Scientist: The target is a response regulator receiver domain-containing protein from Flavobacterium noncentrifugens. Its site is largely a helical surface, bordered by loops and a short stretch of strand.

The target sequence is: MLANFKKYMITIFLTEDDKDDQTIFKEALDEIEISFHIANFHNGEELLEHLENNQDLLPDIIFLDLNMPKMNGMDCLKILRATPKYKDLFVAIYSTSGSQENIENAFMAGANAYIRKPNDFEELKDILRELLRDSWGDHFAASNLKTF

The starting design, a 94-residue minibinder, is: SKEEIKKKKEKAKEKILELGKKILEARKNGASKEEIDKLIDELNKYLRLFIYYLMLETGGPDPLAPEVFKKLKAYRKNGKEEDLEIVLDYVEKQ

Predicted structure:
Amino acid sequence: MLANFKKYMITIFLTEDDKDDQTIFKEALDEIEISFHIANFHNGEELLEHLENNQDLLPDIIFLDLNMPKMNGMDCLKILRATPKYKDLFVAIYSTSGSQENIENAFMAGANAYIRKPNDFEELKDILRELLRDSWGDHFAASNLKTF
Amino acid sequence: SKEEIKKKKEKAKEKILELGKKILEARKNGASKEEIDKLIDELNKYLRLFIYYLMLETGGPDPLAPEVFKKLKAYRKNGKEEDLEIVLDYVEKQ
Repeated sequence: MLANFKKYMITIFLTEDDKDDQTIFKEALDEIEISFHIANFHNGEELLEHLENNQDLLPDIIFLDLNMPKMNGMDCLKILRATPKYKDLFVAIYSTSGSQENIENAFMAGANAYIRKPNDFEELKDILRELLRDSWGDHFAASNLKTF
Repeated sequence: SKEEIKKKKEKAKEKILELGKKILEARKNGASKEEIDKLIDELNKYLRLFIYYLMLETGGPDPLAPEVFKKLKAYRKNGKEEDLEIVLDYVEKQ
């Protein structure tokens, strides 16, 4: 399995308004030894506009912060799930909030994973390593629900 | 609490089974694909919630959940009752 990671370039979309969090996220990806491409968006509106303008370039996974200006992450998730071309995209919520109610609402709305933003860089790497380890191929289509 | 999670799981289970019956009846009565898809969308919402509560109850992701989601997605495309029945049987047994 590990020998095949370099054959698969994972396209990651990170929707996150905080520039420091974007930087830390990319640094964690660099250290977990995967082949990836990352695109950053500051809010749900930017993400959706990009998807509309680049309909042939879908991500393998979207990380979506719930608390963003203009369009919050829950509204963005609902739009993705209501749009036929995007309804099967793998979405991981990436949020400082970890309340049971927020997690329940996110899963009902169609999130595939819920990640509470860790305070520890090693924990972030462990989460990303676990989440992305089994993300290759067709199993994204009806993936299991995960929380971190 | 463990009791609260179990109650929420059972409520989601009841909703899924009710929606399954509605889907089967709507199909027998000639409901449009759009009507059936709306019912499937609603069932999927509660299925996701049910599996979340099951994960909390058992302490980890259920290994059968991906196949169950695949069967529901297949049912949306093919309309084969056996695929929906697999989803409902899974839920009933939990």

How do they meet?

Colleague: All the structures and outcomes here are computed, not measured. The binder's second helix lies across the target's Ile103, Glu104, Phe107 and Met108 and reaches Leu145 and Thr147. Its first and third helices add contacts on either side.

Scientist: What happens on changing the binder's tyrosine 52 to methionine and tyrosine 53 to alanine?

Colleague: Predicted binding is greatly reduced. Tyr52 had rested against the target's Ile103, Glu104, Phe107 and Thr147, while Tyr53 hydrogen-bonded to Glu104. The mutant has no reliable placement. Losing both rings probably strips away much of the contact surface, though neither change can be blamed alone.

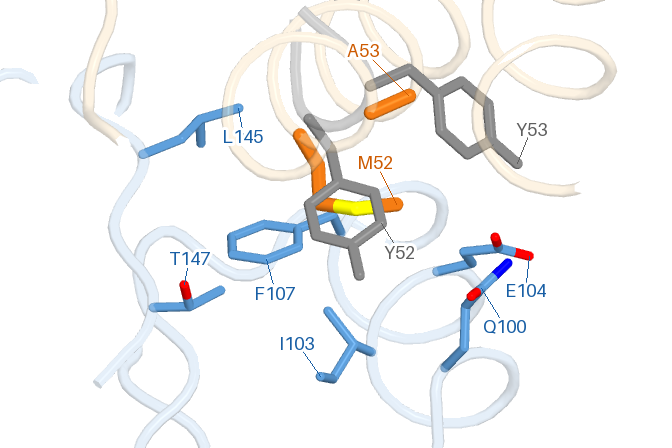
Tyrosine 52 to methionine and tyrosine 53 to alanine near the target's Glu104 and Phe107, with old side chains gray, new ones orange and target residues blue. Here and below, any dashes link polar atoms that lie close in one sampled model; the text follows the consensus of the predictions, so the two can differ.

Scientist: And lysine 8 to methionine with isoleucine 51 to phenylalanine?

Colleague: That mutant is far less likely to bind, by the model, and its position is uncertain. Methionine cannot keep Lys8's salt bridge to the target's Glu104, and a rigid ring may fit poorly where Ile51 met the target's Leu145.

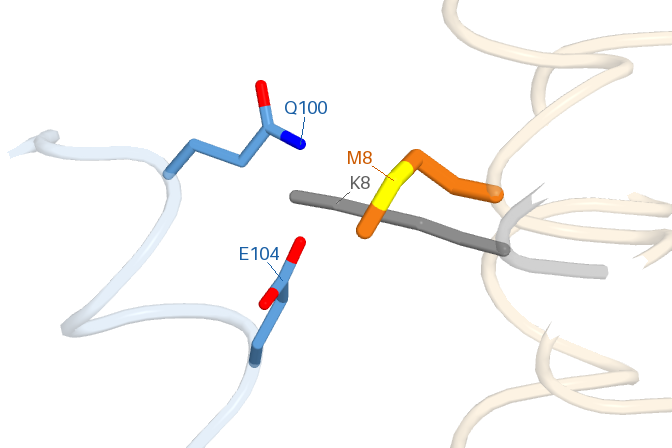
Lysine 8 to methionine, with the target's Gln100 and Glu104.

Scientist: What about methionine 55 to glutamate?

Colleague: Predicted binding is improved, making this the running best. Met55 lay against the target's Thr147, whereas Glu55 only grazes Ser143 and Leu145. The binder shifts, and its Lys45 gains a hydrogen bond to the target's Met108 backbone. Its Arg48 trades backbone bonds at the target's Phe107 and Gly110 for one at Asn112. The benefit may come from this resettling, since glutamate itself touches so little.

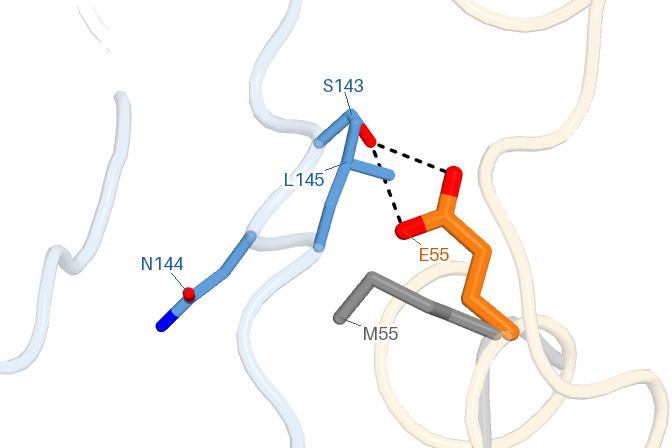
Methionine 55 to glutamate near the target's Ser143, Asn144 and Leu145, with the old binder laid onto the new pose.

Scientist: With Glu55 in place, what does lysine 45 to valine do?

Colleague: It sharply reduces predicted binding, and no dependable pose emerges. Lys45 had touched the target's Met108 and Gly110 and bonded to the Met108 backbone. Valine's side chain cannot make that bond, and its branching is less suited to a helix.

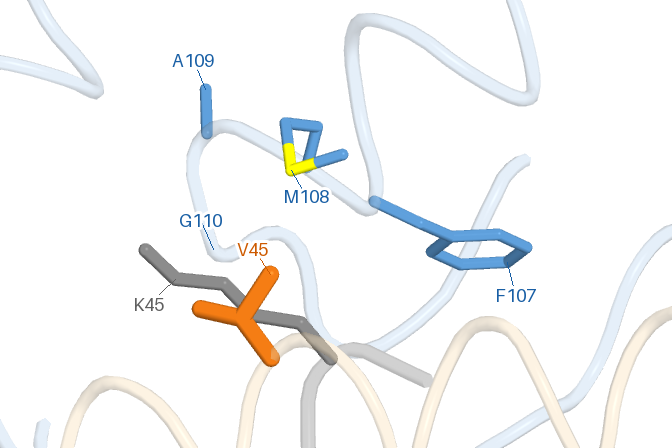
Lysine 45 to valine, with the target's Phe107 through Gly110.

Scientist: Suppose we take lysine 45 to alanine and glutamate 55 to histidine.

Colleague: The model makes this mutant more likely to bind, and the running best takes both changes. Ala45 still touches the target's Met108 without the hydrogen bond, so losing that bond probably doesn't fully explain valine's result. His55 nestles against the target's Asn144 and bonds to its backbone. As the binder moves again, its Arg48 leaves the target's Asn112 and recovers the Phe107 and Gly110 backbone bonds. Either change could be responsible.

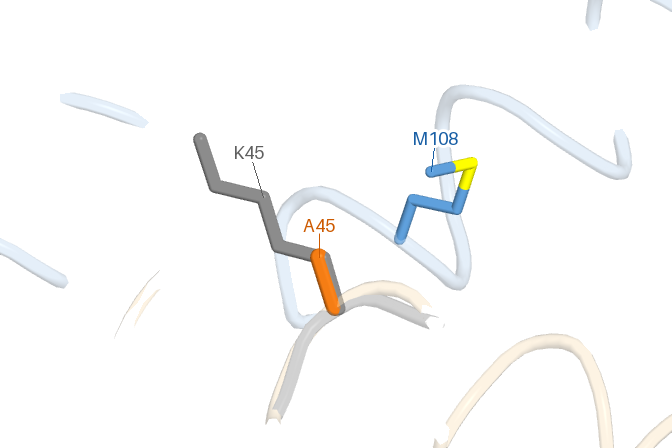
Lysine 45 to alanine beside the target's Met108, with the old binder laid onto the new pose.

Scientist: From there, tyrosine 52 to aspartate and histidine 55 to tyrosine?

Colleague: Predicted binding falls steeply, with no clear docking arrangement. Tyr52 had bonded to the target's Gln100 and covered Ile103, Phe107 and Thr147, a largely nonpolar patch that should suit a short, charged aspartate poorly. The larger Tyr55 may also miss histidine's bond to the target's Asn144.

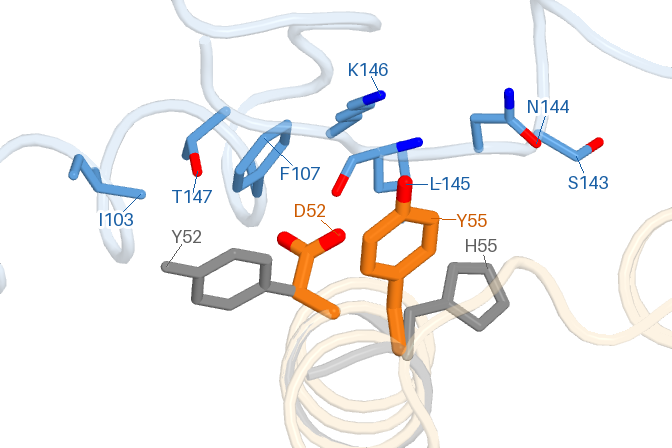
Tyrosine 52 to aspartate and histidine 55 to tyrosine, laid onto the earlier pose, near the target's Ile103, Phe107 and Asn144.

Scientist: How does alanine 45 to leucine fare?

Colleague: It is much less likely to bind, by the model, which cannot place it with confidence. Ala45 sat against the target's Met108. Since flexible lysine was accommodated there and valine was not, I suspect branched bulk matters more than length.

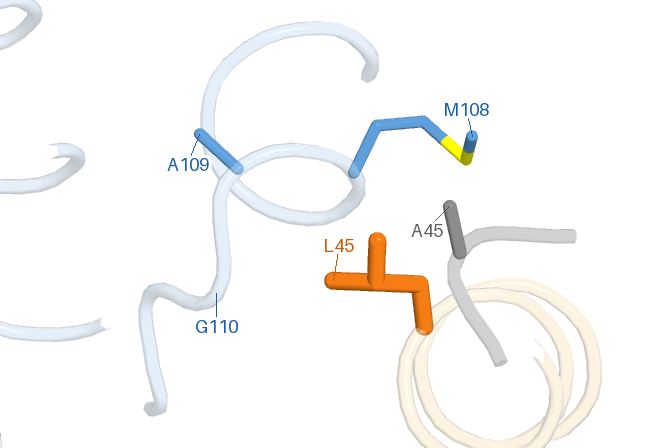
Alanine 45 to leucine, with the target's Met108, Ala109 and Gly110.

Scientist: What about tyrosine 52 to isoleucine, alone?

Colleague: Predicted binding is heavily reduced. Ile52 touches the target's Phe107, Leu145 and Thr147, but loses the Ile103 contact and the hydrogen bond to Gln100. Being nonpolar seems insufficient here, as tyrosine also offers reach, a flat ring and a hydroxyl.

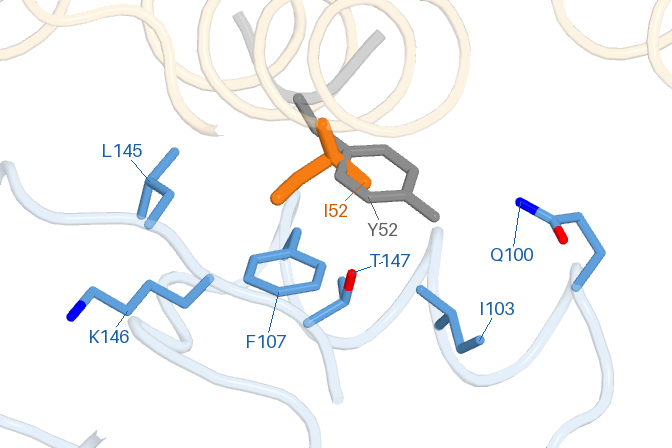
Tyrosine 52 to isoleucine, with the target's Gln100, Ile103, Phe107, Leu145 and Thr147.

Scientist: And lysine 8 to arginine with alanine 45 to methionine?

Colleague: The mutant is far less likely to bind, by the model. Yet Arg8 keeps the salt bridge to the target's Glu104, and Met45 still meets the target's Met108, so the contacts don't explain the drop. Methionine is unbranched, so branching may not be the whole story at 45.

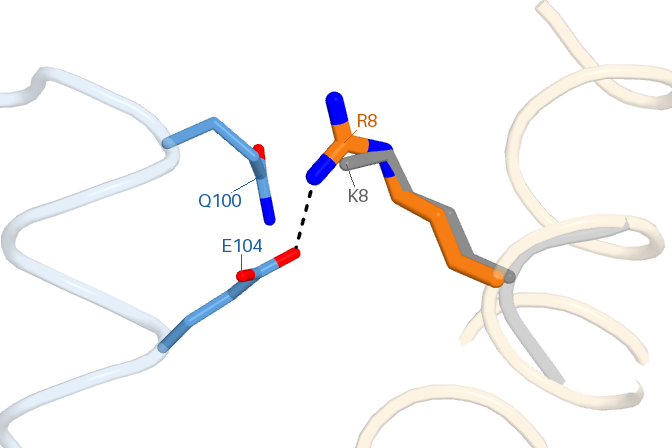
Lysine 8 to arginine, with the target's Gln100 and Glu104.

Scientist: What does proline 63 to leucine do, in the binder's loop?

Colleague: It greatly reduces predicted binding. Neither residue touches the target steadily, but the binder shifts. Its Arg48 loses the target's Gly110 backbone bond and Leu145 contact, and its Tyr52 loses the bond to Gln100. The binder's Asp41 gains a salt bridge to the target's Lys87, though the binder's Arg76 brings a like charge close. Proline's rigidity may help hold the helices in position.

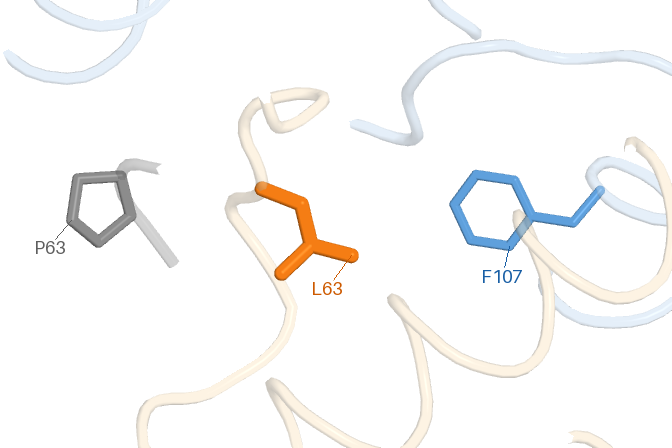
Proline 63 to leucine, with the target's Phe107 and the old binder laid onto the new pose.

Scientist: How about leucine 49 to tyrosine and proline 66 to alanine?

Colleague: Predicted binding suffers badly, and the pose becomes uncertain. Leu49 had fitted against the target's Glu104 and Met108, and Pro66 against its Ser143. Tyrosine may crowd the first spot, while alanine may loosen the binder's third helix.

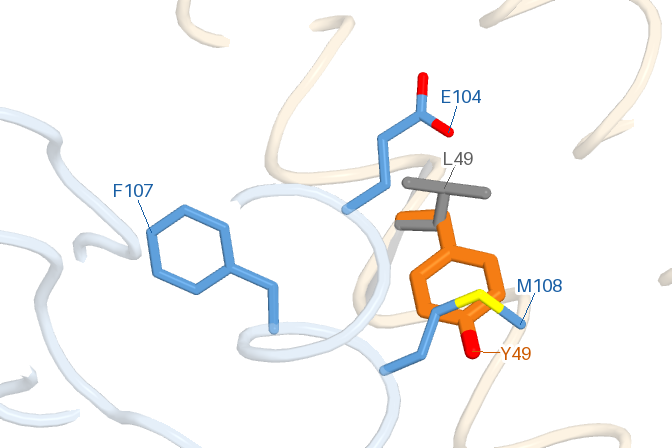
Leucine 49 to tyrosine, laid onto the earlier pose, with the target's Glu104, Phe107 and Met108.

Scientist: And tyrosine 46 to leucine with phenylalanine 69 to leucine?

Colleague: Predicted binding is reduced. Leu46 gives up tyrosine's contact with the target's Met108, while Leu69, like the phenylalanine, only brushes the region around the target's Leu145. The binder's Tyr53 also loses its bond to the target's Gln100. Thinner coverage of Met108 is a plausible cause, but it isn't isolated.

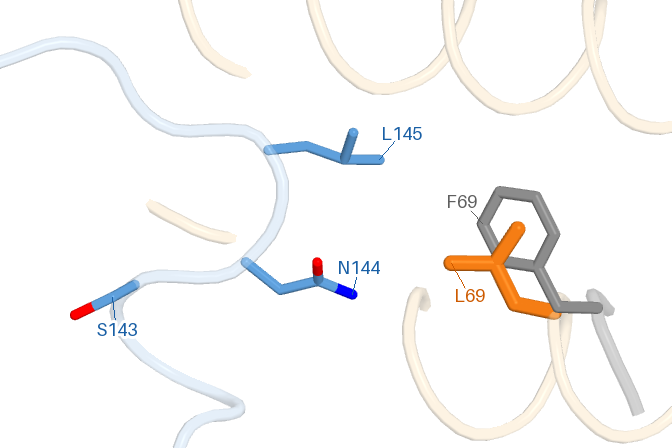
Phenylalanine 69 to leucine, with the target's Ser143, Asn144 and Leu145.

Scientist: What of leucine 49 to methionine and tyrosine 52 to phenylalanine?

Colleague: By the model, that mutant is much less likely to bind, and it finds no convincing pose. Phenylalanine keeps the ring but lacks the hydroxyl for bonding to the target's Gln100. Methionine stays nonpolar but may fit the target's Glu104 and Met108 less snugly than leucine. Either could matter.

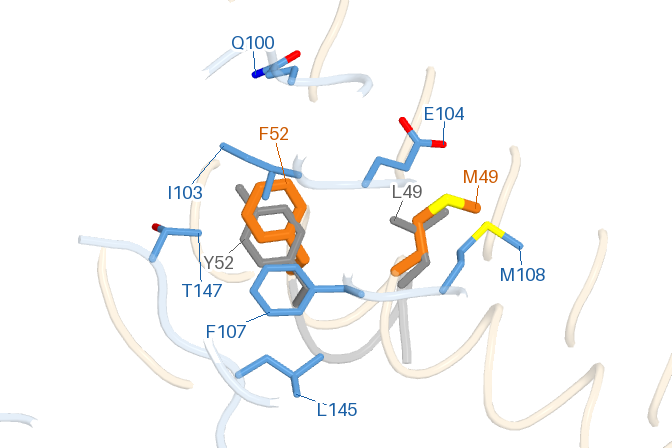
Tyrosine 52 to phenylalanine and leucine 49 to methionine, with the target's Gln100, Glu104, Phe107 and Met108.

Scientist: What follows from leucine 43 to phenylalanine and histidine 55 to glutamine?

Colleague: Predicted binding is improved, and both changes join the running best. Gln55 keeps the bond to the target's Asn144 backbone and adds one to the Leu145 backbone, plausibly because its flexible amide can both donate and accept. The binder's Tyr52 now reaches that Leu145 too. Position 43 has no steady target contact before or after, though Phe43 could contribute indirectly.

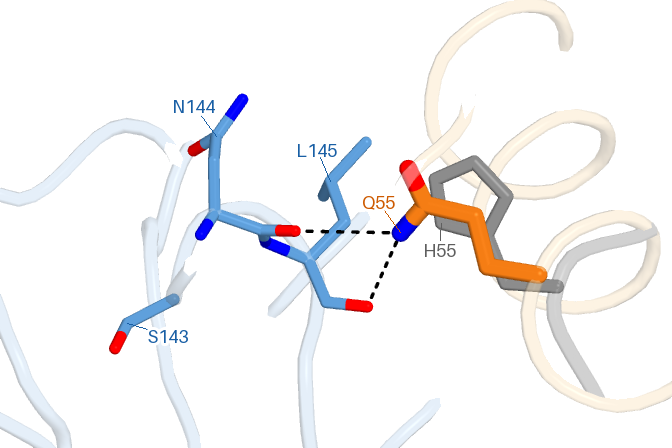
Histidine 55 to glutamine, with the target's Ser143, Asn144 and Leu145.

Scientist: On that design, leucine 49 to asparagine and phenylalanine 69 to glutamine?

Colleague: There is a large reduction in predicted binding, with no trustworthy placement. Leu49 covered the target's Glu104 and Met108, and Phe69 now lay against its Leu145. Polar amides are probably poor substitutes against methionine and leucine.

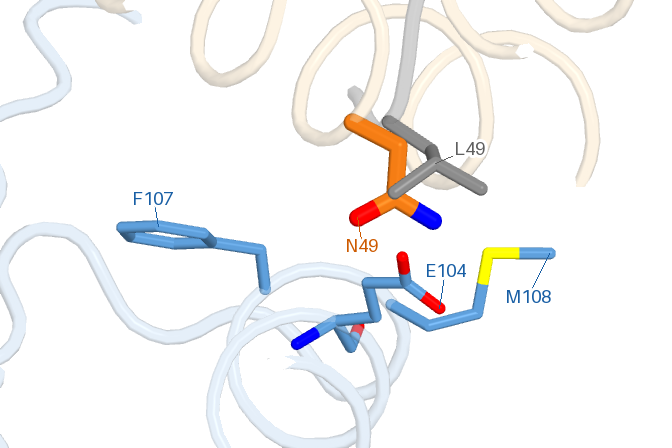
Leucine 49 to asparagine, with the target's Glu104, Phe107 and Met108.

Scientist: And leucine 49 to histidine with tyrosine 53 to lysine?

Colleague: The model finds it far less likely to bind and cannot settle its position. Histidine puts a polar ring where leucine met the target's Met108. Lysine might pair with the target's Glu104, but replaces a ring that lay against that residue and bonded to both it and Gln100.

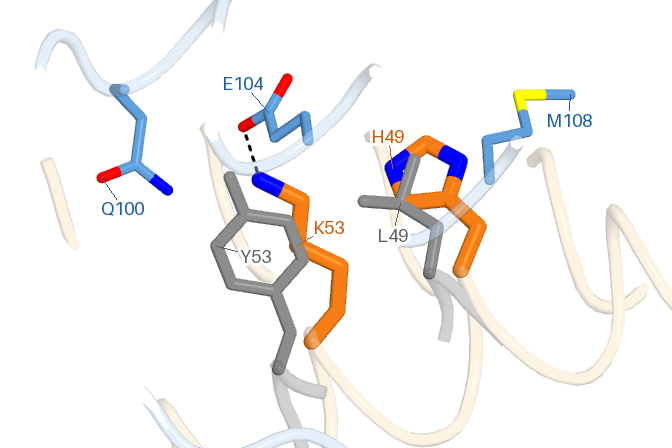
Tyrosine 53 to lysine and leucine 49 to histidine, with the target's Gln100, Glu104 and Met108.

Scientist: What about phenylalanine 69 to leucine and lysine 73 to proline?

Colleague: Predicted binding is greatly reduced. Leu69 loses contact with the target's Leu145. Pro73 gives up the salt bridge to the target's Asp88, although it also removes a like charge near Lys87. The binder shifts, and its Arg48 loses the backbone bonds to the target's Phe107 and Gly110. Proline may distort the third helix, but its effect isn't separated from leucine's.

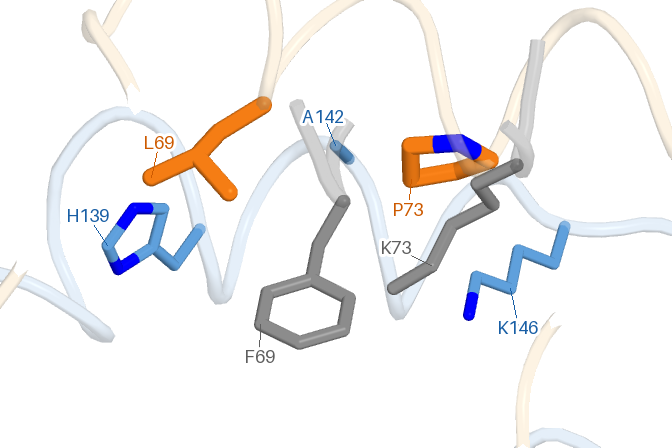
Phenylalanine 69 to leucine and lysine 73 to proline, near the target's His139, Ala142 and Lys146, with the old binder laid onto the new pose.

Scientist: Which design is best overall?

Colleague: The one carrying leucine 43 to phenylalanine, lysine 45 to alanine and methionine 55 to glutamine. Its predicted binding is greatly improved over the start, and its interface is modelled with confidence.

Its sequence is: SKEEIKKKKEKAKEKILELGKKILEARKNGASKEEIDKLIDEFNAYLRLFIYYLQLETGGPDPLAPEVFKKLKAYRKNGKEEDLEIVLDYVEKQ

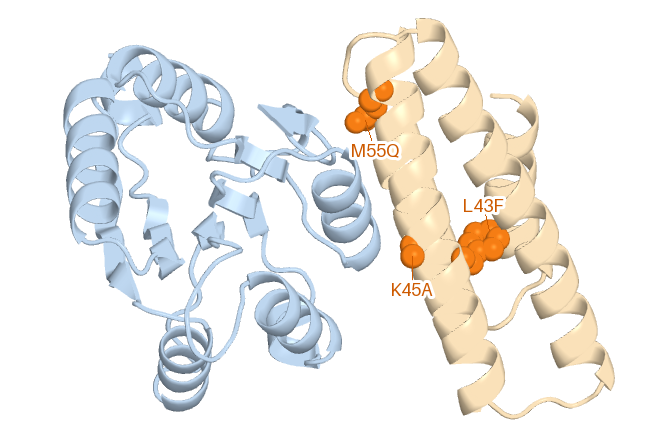
The whole final complex, with the target pale blue, the binder pale orange and side chains that differ from the start as orange spheres.

Scientist: So what does this target want from a binder?

Colleague: The predictions favor Tyr52 spanning the target's Ile103, Phe107, Leu145 and Thr147 while bonding to Gln100, with Tyr53 engaging the target's Gln100 and Glu104. They favor small Ala45, Tyr46 and nonpolar Leu49 around the target's Met108, and Ile51 and Phe69 against its Leu145. Exposed target backbone suits hydrogen-bonding side chains: the binder's Arg48 at Phe107, Gly110 and Ala111, and its Gln55 at Asn144 and Leu145. The binder's Lys8 and Lys73 supply positive charges for the target's Glu104 and Asp88.

Many of those positions change only in pairs, and Arg48 is never varied, so their individual importance is inferred. The clearest things to avoid, by the predictions, are valine or leucine at 45, isoleucine at 52, and leucine in place of the binder's loop residue Pro63.